# Side-chain replacements in a minibinder against a cyanobacterial transposase

The starting design is a 92-residue minibinder directed at a transposase family protein from Cyanophyceae. The target sequence may represent a single domain of that protein.

Target: MTYEQVKSLKSEDFKRLCGVRPDTFNEMLEVVRSLHRTKQKTGRPGKLSLEDQLLMTLEYWREYRTYFHIGQSWGVNESTAYRIIRKIEDTLTKSAYLLFFG

Starting design: MKMVAEIRARKKGAKGLSTHLVERQVPDDITRNQMIDLLLELVLSFRADGFPEVNTILLLKMTKNGPEPAARLILKKGMSNAEVKAFLAKFQ

Predicted complex (target, then binder):
Amino acid sequence: MTYEQVKSLKSEDFKRLCGVRPDTFNEMLEVVRSLHRTKQKTGRPGKLSLEDQLLMTLEYWREYRTYFHIGQSWGVNESTAYRIIRKIEDTLTKSAYLLFFG
Amino acid sequence: MKMVAEIRARKKGAKGLSTHLVERQVPDDITRNQMIDLLLELVLSFRADGFPEVNTILLLKMTKNGPEPAARLILKKGMSNAEVKAFLAKFQ
């Protein structure tokens, strides 16, 4: 599910689909946007917004699926999914988080 | 039951992160506080064993239906052991 598809959901439905409340998602996204602007090396990524890259990473964390399956779900190849998730994870180490599932 | 921790950490002197799987036997009714204690133990033990930067830990319950994510810890770069302990204490 892309960010455009979920951005207007009520908080409870957003959390069910994305794994975090909208406020938490926005906090994480601001961290990602901050480092992306300061560390941009090339033009825009051609395929996925930063919002979608964060959603992909949250799906990976929540679902314990292979990078291949995440890639299929997002229309990117496995190595692209790996690279995005690793980038977002490294970016999010500007802060600390503890998430419980279930 | 068995839990597996998937730990991404940087070995002293390495440029990149490596992935490590660690098994632990835990009570079938493991609580959040018990998972927090396990997370702290894993961070401290990895750091003592030559991995000064522990990036993330994913805890998996190994159920009859396969691995089920239970918790994920993400650490801020450069957190001291005391800072990690203080951060985790907020959830207890």
């Amino acid at each position: 599910m892309t960010y455009e598809q979920v951005k207007s959901l009520k908080s409870e439905d957003f959390k069910r689909l994305c794994g975090v409340r909208p406020d938490t998602f926005n906090e994480m996204l601001e961290v990602v946007r901050s480092l992306h602007r300061t560390k941009q090396k090339t033009g825009r990524p051609g395929k996925l917004s930063l919002e979608d890259q964060l959603l992909m990473t949250l799906e990976y964390w929540r679902e314990y699926r292979t990078y291949f399956h995440i890639g299929q779900s997002w229309g990117v190849n496995e190595s692209t999914a790996y690279r995005i998730i690793r980038k977002i994870e490294d970016t999010l180490t500007k802060s600390a988080y503890l998430l419980f599932f279930g | 039951m068995k839990m597996v921790a998937e730990i991404r950490a940087r070995k002293k002197g390495a440029k990149g992160l490596s992935t490590h799987l660690v098994e632990r036997q835990v009570p079938d009714d493991i609580t959040r506080n018990q998972m927090i204690d396990l997370l702290l133990e894993l961070v401290l033990s990895f750091r003592a064993d030559g991995f000064p930067e522990v990036n993330t830990i994913l805890l998996l319950k190994m159920t009859k239906n396969g691995p089920e994510p239970a918790a994920r810890l993400i650490l801020k770069k450069g957190m001291s052991n005391a800072e990690v302990k203080a951060f985790l204490a907020k959830f207890q």

All structures and binding effects described here are computed, and none is measured.

The binder lays its fourth strand alongside a strand at the target's C-terminal end, with backbone hydrogen bonds joining binder A70, R72 and I74 to target F101, L99 and Y97. In the following loop, binder K76 and K77 bond to the backbone of target S95 and T93.

Side chains close around this pairing. R32, M35 and I36 of the binder's first helix cover target F100, while F87 and F91 of its second helix meet target L98. Binder R72 and I74 rest against target W61, and binder L58, L60, P67 and P69 gather around target Y64.

## 1. P67A+F87E

The candidate P67A+F87E is less likely to bind than the starting design, by the model. Beforehand, binder P67 in the fourth strand touches target Y64, and binder F87 lies across target A96, Y97 and L98. Afterward, the binder has no reliable placement. Trimming the proline or bringing a charge to a nonpolar patch could each be costly, and the pair does not separate them. The starting design remains the incumbent.

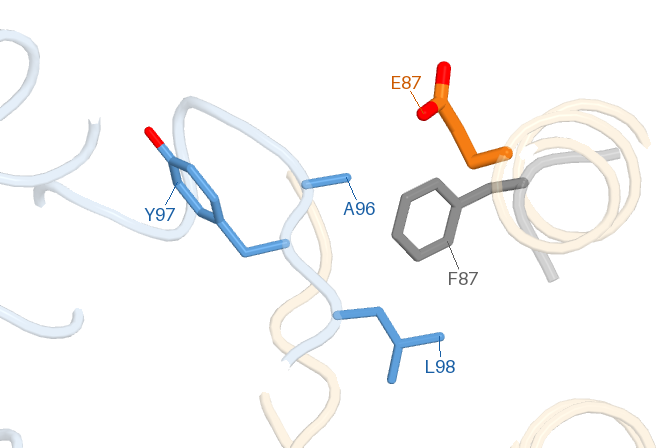
Binder F87E is shown with the old side chain in gray, the new one in orange, and target A96, Y97 and L98 in blue. In every panel, a dashed line is a polar contact in that particular model; only those that persist from model to model count as bonds in the text.

## 2. E6I

The calculation strongly disfavors E6I. Binder E6, in the first strand, only grazes target Y64, yet with isoleucine the model cannot settle on a bound arrangement. So faint a contact does not explain the loss, and the glutamate may instead matter to the binder's own structure. E6 stays.

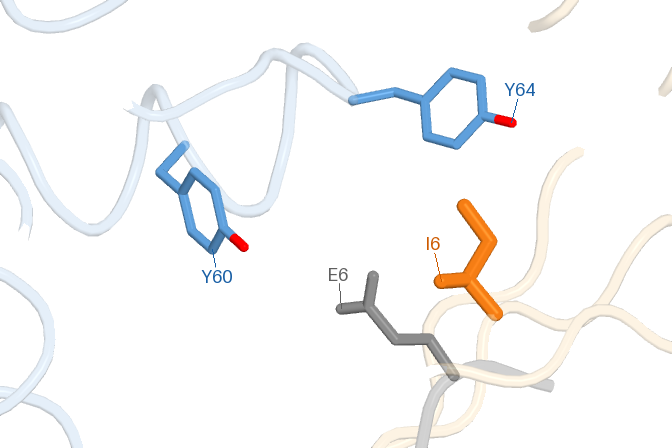
Binder E6I is shown with target Y60 and Y64.

## 3. L58R

L58R is predicted to stabilize the complex greatly. In the binder's third strand, arginine lies against target Y64 as leucine does, while binder P69 loses touch with target F101. These contacts hardly account for the size of the gain. Plausibly, arginine suits this site because its long stem preserves the packing while its polar tip can reach nearby target backbone. This candidate becomes the incumbent.

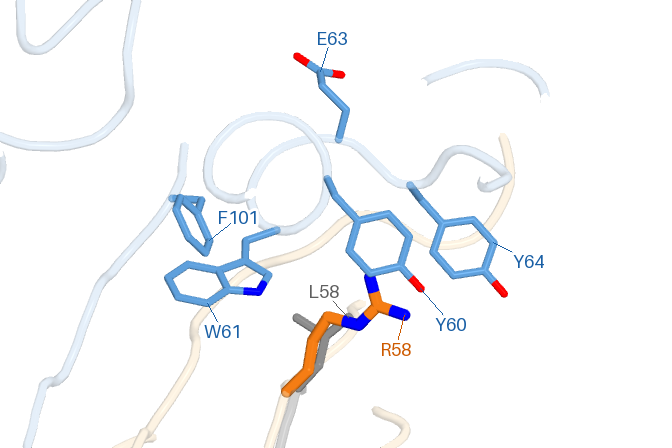
Binder L58R appears with target Y60, W61, E63, Y64 and F101.

## 4. R72E

R72E is favored by the calculation. In the incumbent, this fourth-strand arginine forms a salt bridge with target E89. Glutamate gives that up and puts like charges close together, but it keeps the packing against target W61 and F101 and the backbone bond to target L99. It also adds a hydrogen bond to W61, and binder R58 now bonds to the backbone of target Y60 and W61.

The new bonds appear to outweigh the repulsion, and removing a positive charge may help R58 settle. The incumbent now carries L58R+R72E.

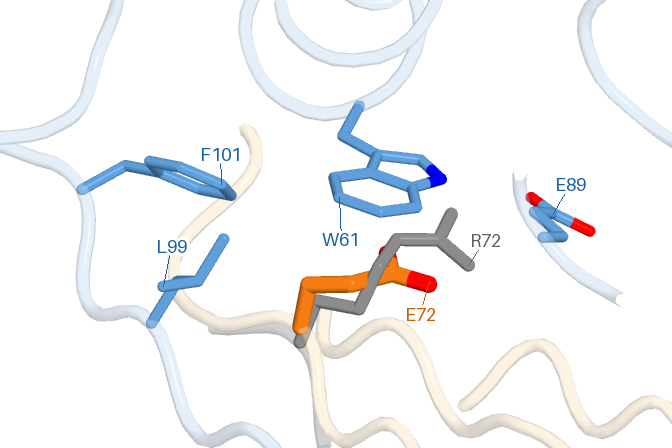
Binder R72E is drawn with target W61, E89, L99 and F101.

## 5. L39Y+T56H

L39Y+T56H leaves predicted binding about the same. Both original residues are at the limit of contact. The larger Y39, in the binder's first helix, reaches target L98, and H56, in its third strand, reaches target E89. Binder R58 adds a bond to the backbone of target E63, and binder E72 is no longer close to E89. The added contact brings no evident net benefit, and neither replacement is kept.

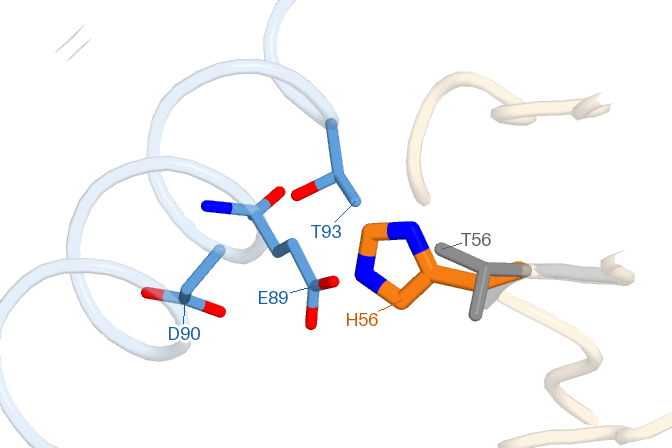
Binder T56H is shown with target E89, D90 and T93.

## 6. R32N+N55R

R32N+N55R is predicted to destabilize the complex. Binder position 32 still touches target F100 as asparagine. Position 55, in the third strand, trades packing against target T93 for a salt bridge with target D90. Binder K77 also loses its packing against T93, while binder T56 gains contact with target E89. The salt bridge may not repay the reduced cover of T93, though the shorter residue at 32 could also be responsible. The incumbent stands.

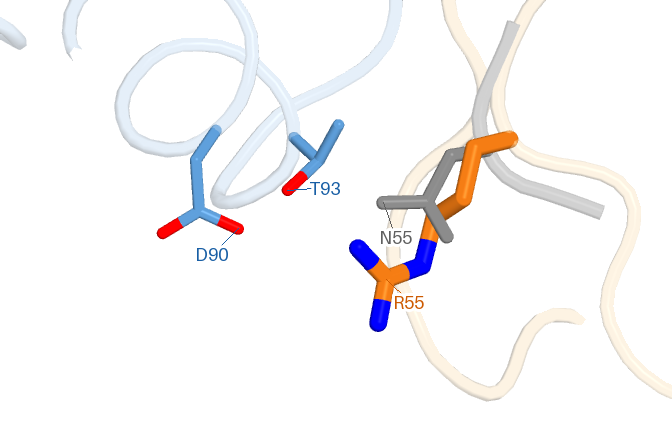
Binder N55R appears with target D90 and T93.

## 7. P67T

The calculation is essentially indifferent to P67T. Threonine takes over the proline's contact with target Y64, suggesting that this fourth-strand position does not need a ring to meet the tyrosine. The incumbent keeps P67.

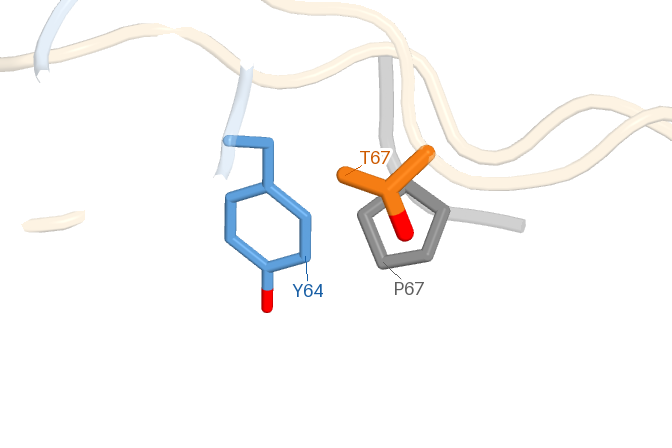
Binder P67T is drawn beside target Y64.

## 8. E6V

With E6V, the design is far less likely to bind, by the model. Binder E6 has no persistent target contact in the incumbent, yet valine leaves the complex without a dependable structure. Both valine and isoleucine remove a charge and add a branched, nonpolar group to the first strand. Their shared result points to an indirect role for glutamate that the contacts do not reveal. The candidate is dropped.

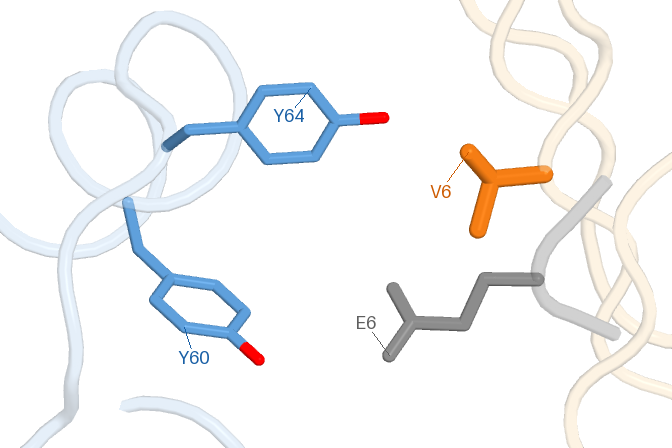
Binder E6V is shown with target Y60 and Y64.

## 9. P67A+L75M

Predicted stability holds steady with P67A+L75M. Binder A67 still meets target Y64. At the other end of the fourth strand, L75 skims target T93, S95 and A96, and methionine skims only T93 and S95. Binder L39 and K76 pick up contacts with target L98 and A96, respectively. The tolerance of alanine casts suspicion on F87E in the first candidate, although the backgrounds differ. The pair is not carried forward.

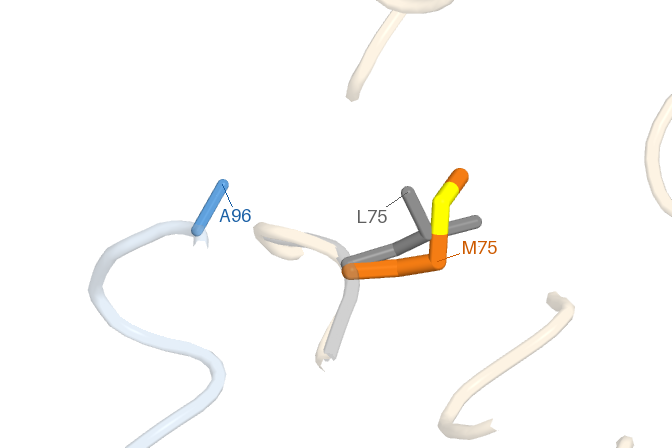
Binder L75M appears with target A96.

## 10. N55Q+E72M

The model rates N55Q+E72M more likely to bind than the incumbent. Binder Q55 maintains the contact with target T93. Binder M72 loses the hydrogen bond to target W61 but still lies against W61 and F101, retains the backbone bond to target L99, and ends the charge conflict with target E89. Binder P69 regains target F101, while binder K77 loses its packing against T93.

A flexible, uncharged methionine is a reasonable match for an aromatic site beside an acid, but the gain belongs to the pair. Both replacements join L58R in the new incumbent.

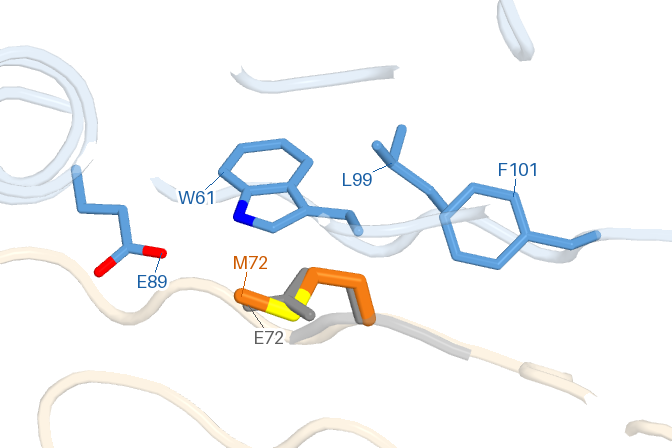
Binder E72M is drawn with target W61, E89, L99 and F101.

## 11. L75M

On its own, L75M is neither favored nor disfavored by the calculation. Like leucine, methionine only brushes target T93, S95 and A96, and neighboring binder K76 gains contact with A96. This side chain seems too peripheral to contribute much, and L75 stays.

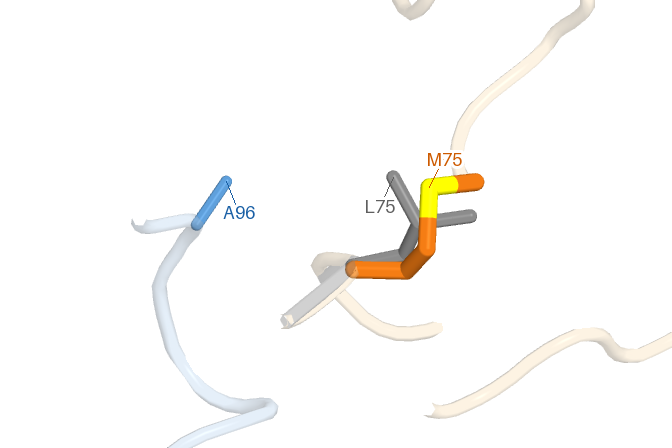
Binder L75M is shown beside target A96.

## 12. A71Y

A71Y makes no clear difference to predicted binding. Alanine in the binder's fourth strand touches target F100, whereas tyrosine spreads over target L98, L99 and F100. Meanwhile, binder M35 and I36 lose F100, and binder P69 loses target F101. The large ring appears to displace about as much useful packing as it supplies. The incumbent is unchanged.

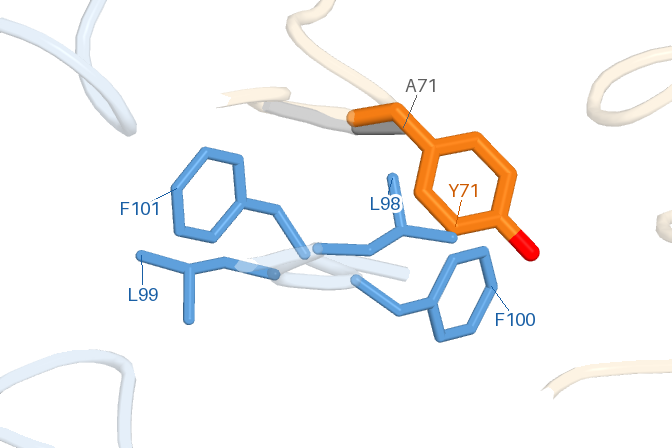
Binder A71Y appears with target L98, L99, F100 and F101.

## 13. F91H

By the model, F91H is about as likely to bind as the incumbent. Histidine in the binder's second helix rests against target L98 just as phenylalanine does, so a smaller, more polar ring seems adequate here. The replacement is not adopted.

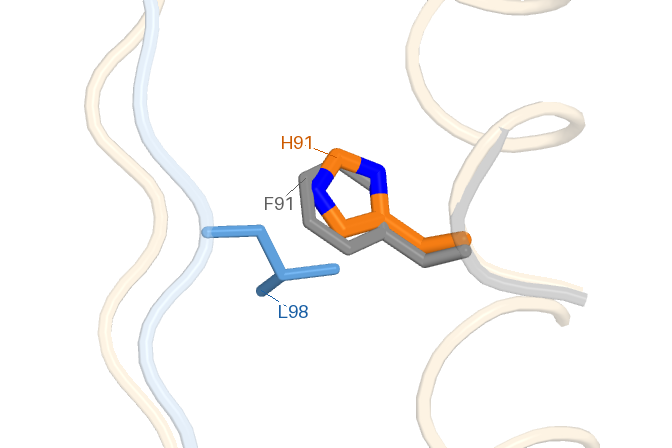
Binder F91H is drawn with target L98.

## 14. K77R+F91L

The calculation puts K77R+F91L level with the incumbent. In the binder's loop, R77 keeps the backbone bond to target T93 and adds a further hydrogen bond to it, along with a salt bridge to target D90. Binder L91 still meets target L98, now joined by binder L39. Polar bonds at a surface compete with water, which may explain the lack of gain, although the replacements could also offset each other. Neither is kept.

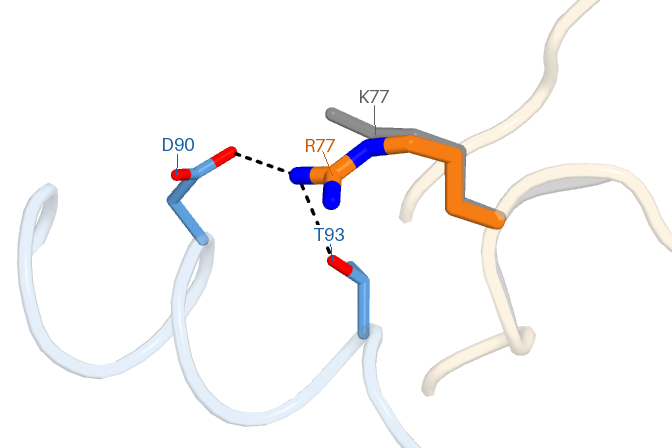
Binder K77R is shown with target D90 and T93.

## 15. R32F+I74M

R32F+I74M is disfavored by the calculation. Binder position 32 stays against target F100. In the fourth strand, binder I74 nestles among target W61, L92, T93 and Y97. Methionine keeps the backbone bond to Y97 and most of this packing, but exchanges T93 for target E89. Branched isoleucine may fit the site and support the strand better, though neither replacement is tested alone. The incumbent holds.

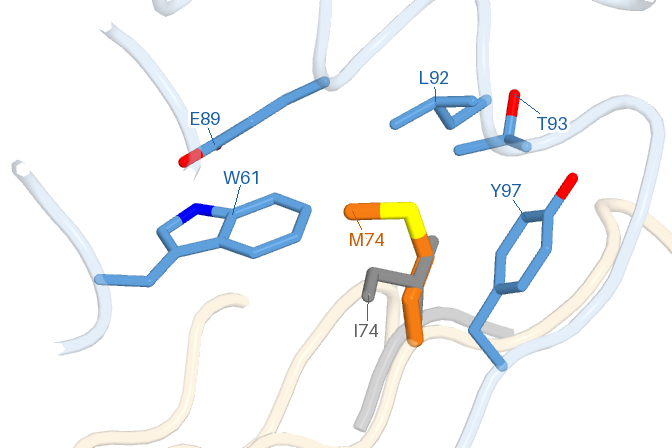
Binder I74M appears with target W61, E89, L92, T93 and Y97.

## 16. R32Y

R32Y is predicted to leave the complex about as stable as before. From the binder's first helix, tyrosine covers target F100 as arginine does. Tolerance of an aromatic ring here hints that I74M is the costlier part of the preceding pair, without proving it. R32 is retained.

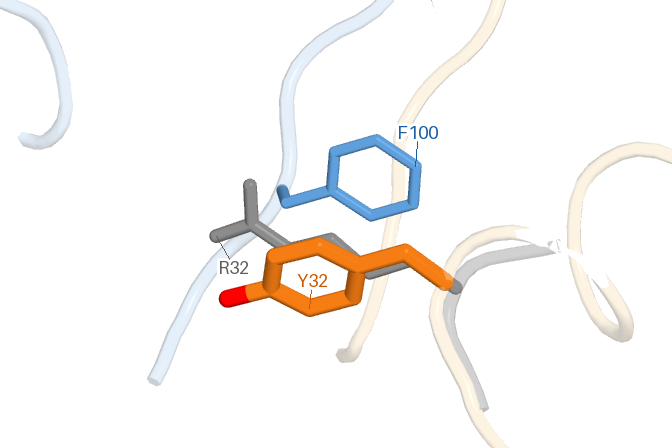
Binder R32Y is drawn beside target F100.

## 17. K77L

The modelled likelihood of binding hardly moves with K77L. The binder loop keeps its bond to target T93, as expected for a backbone interaction that needs no lysine. Binder Q55 gains a hydrogen bond to target R86 with no apparent net effect. The incumbent keeps K77.

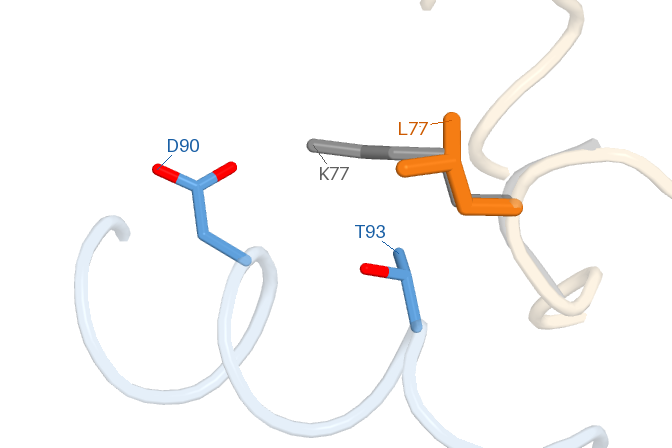
Binder K77L is shown with target D90 and T93.

## 18. F87S

The calculation shows no clear preference between F87S and the incumbent. Phenylalanine in the binder's second helix spans target A96, Y97 and L98, while serine scarcely reaches A96. Binder P69 loses target F101, but binder L39 gains L98, which may partly compensate. The large ring is evidently dispensable in this background, despite its broad contact. The replacement is not carried forward.

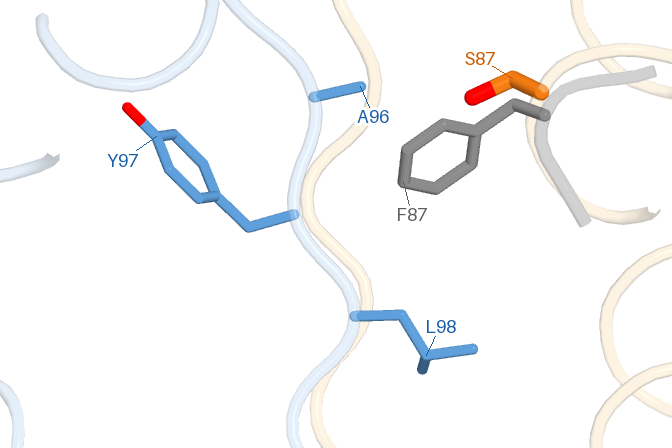
Binder F87S appears with target A96, Y97 and L98.

## 19. L75F+F91Y

L75F+F91Y has little effect on predicted stability. Even as phenylalanine, binder position 75 stays at the fringe of target T93, S95 and A96. Binder Y91 preserves the contact with target L98, and binder K76 gains A96. The interface is much the same, and the incumbent remains.

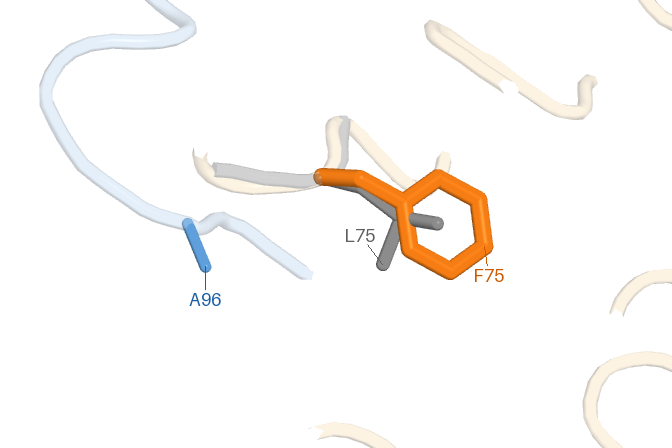
Binder L75F is drawn with target A96.

## The final design

The best design is candidate 10, which differs from the start by N55Q+L58R+R72M. By the model, it is far more likely to bind than the starting design, and its interface is predicted with confidence.

Final design: MKMVAEIRARKKGAKGLSTHLVERQVPDDITRNQMIDLLLELVLSFRADGFPEVQTIRLLKMTKNGPEPAAMLILKKGMSNAEVKAFLAKFQ

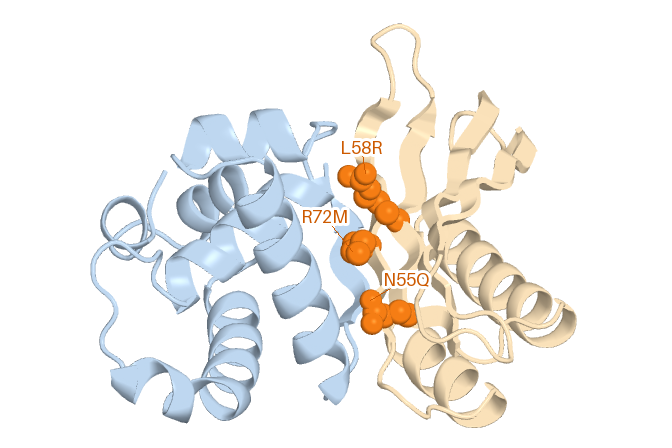
The whole final complex is shown with the target in pale blue, the binder in pale orange, and the side chains that differ from the start as orange spheres.

## What this target wants from a binder

The predictions favor a binder strand that pairs with target Y97, L99 and F101 through the backbone of positions 74, 72 and 70, flanked by side chains covering target W61, Y64, L98 and F100.

The clearest gain comes from arginine at binder position 58, which in the final model lies against target W61 and bonds to the backbone of target Y60 and W61. At binder position 72, every residue tried reaches target W61 and F101, but glutamate is preferred to arginine, and methionine, accompanied by Q55, does better still. Keeping binder I74 and Q55 against target T93 looks prudent, since the pairs that pull either position away from it are disfavored.

Binder positions 67, 75, 77 and 91 tolerate a range of side chains without predicted gain, as do 32 with tyrosine and 87 with serine. The predictions argue against replacing binder E6 with a branched hydrophobic residue and, less certainly, against an acid at position 87. They give no reason to pursue salt bridges to target E89 or D90, or added bulk that merely displaces existing packing.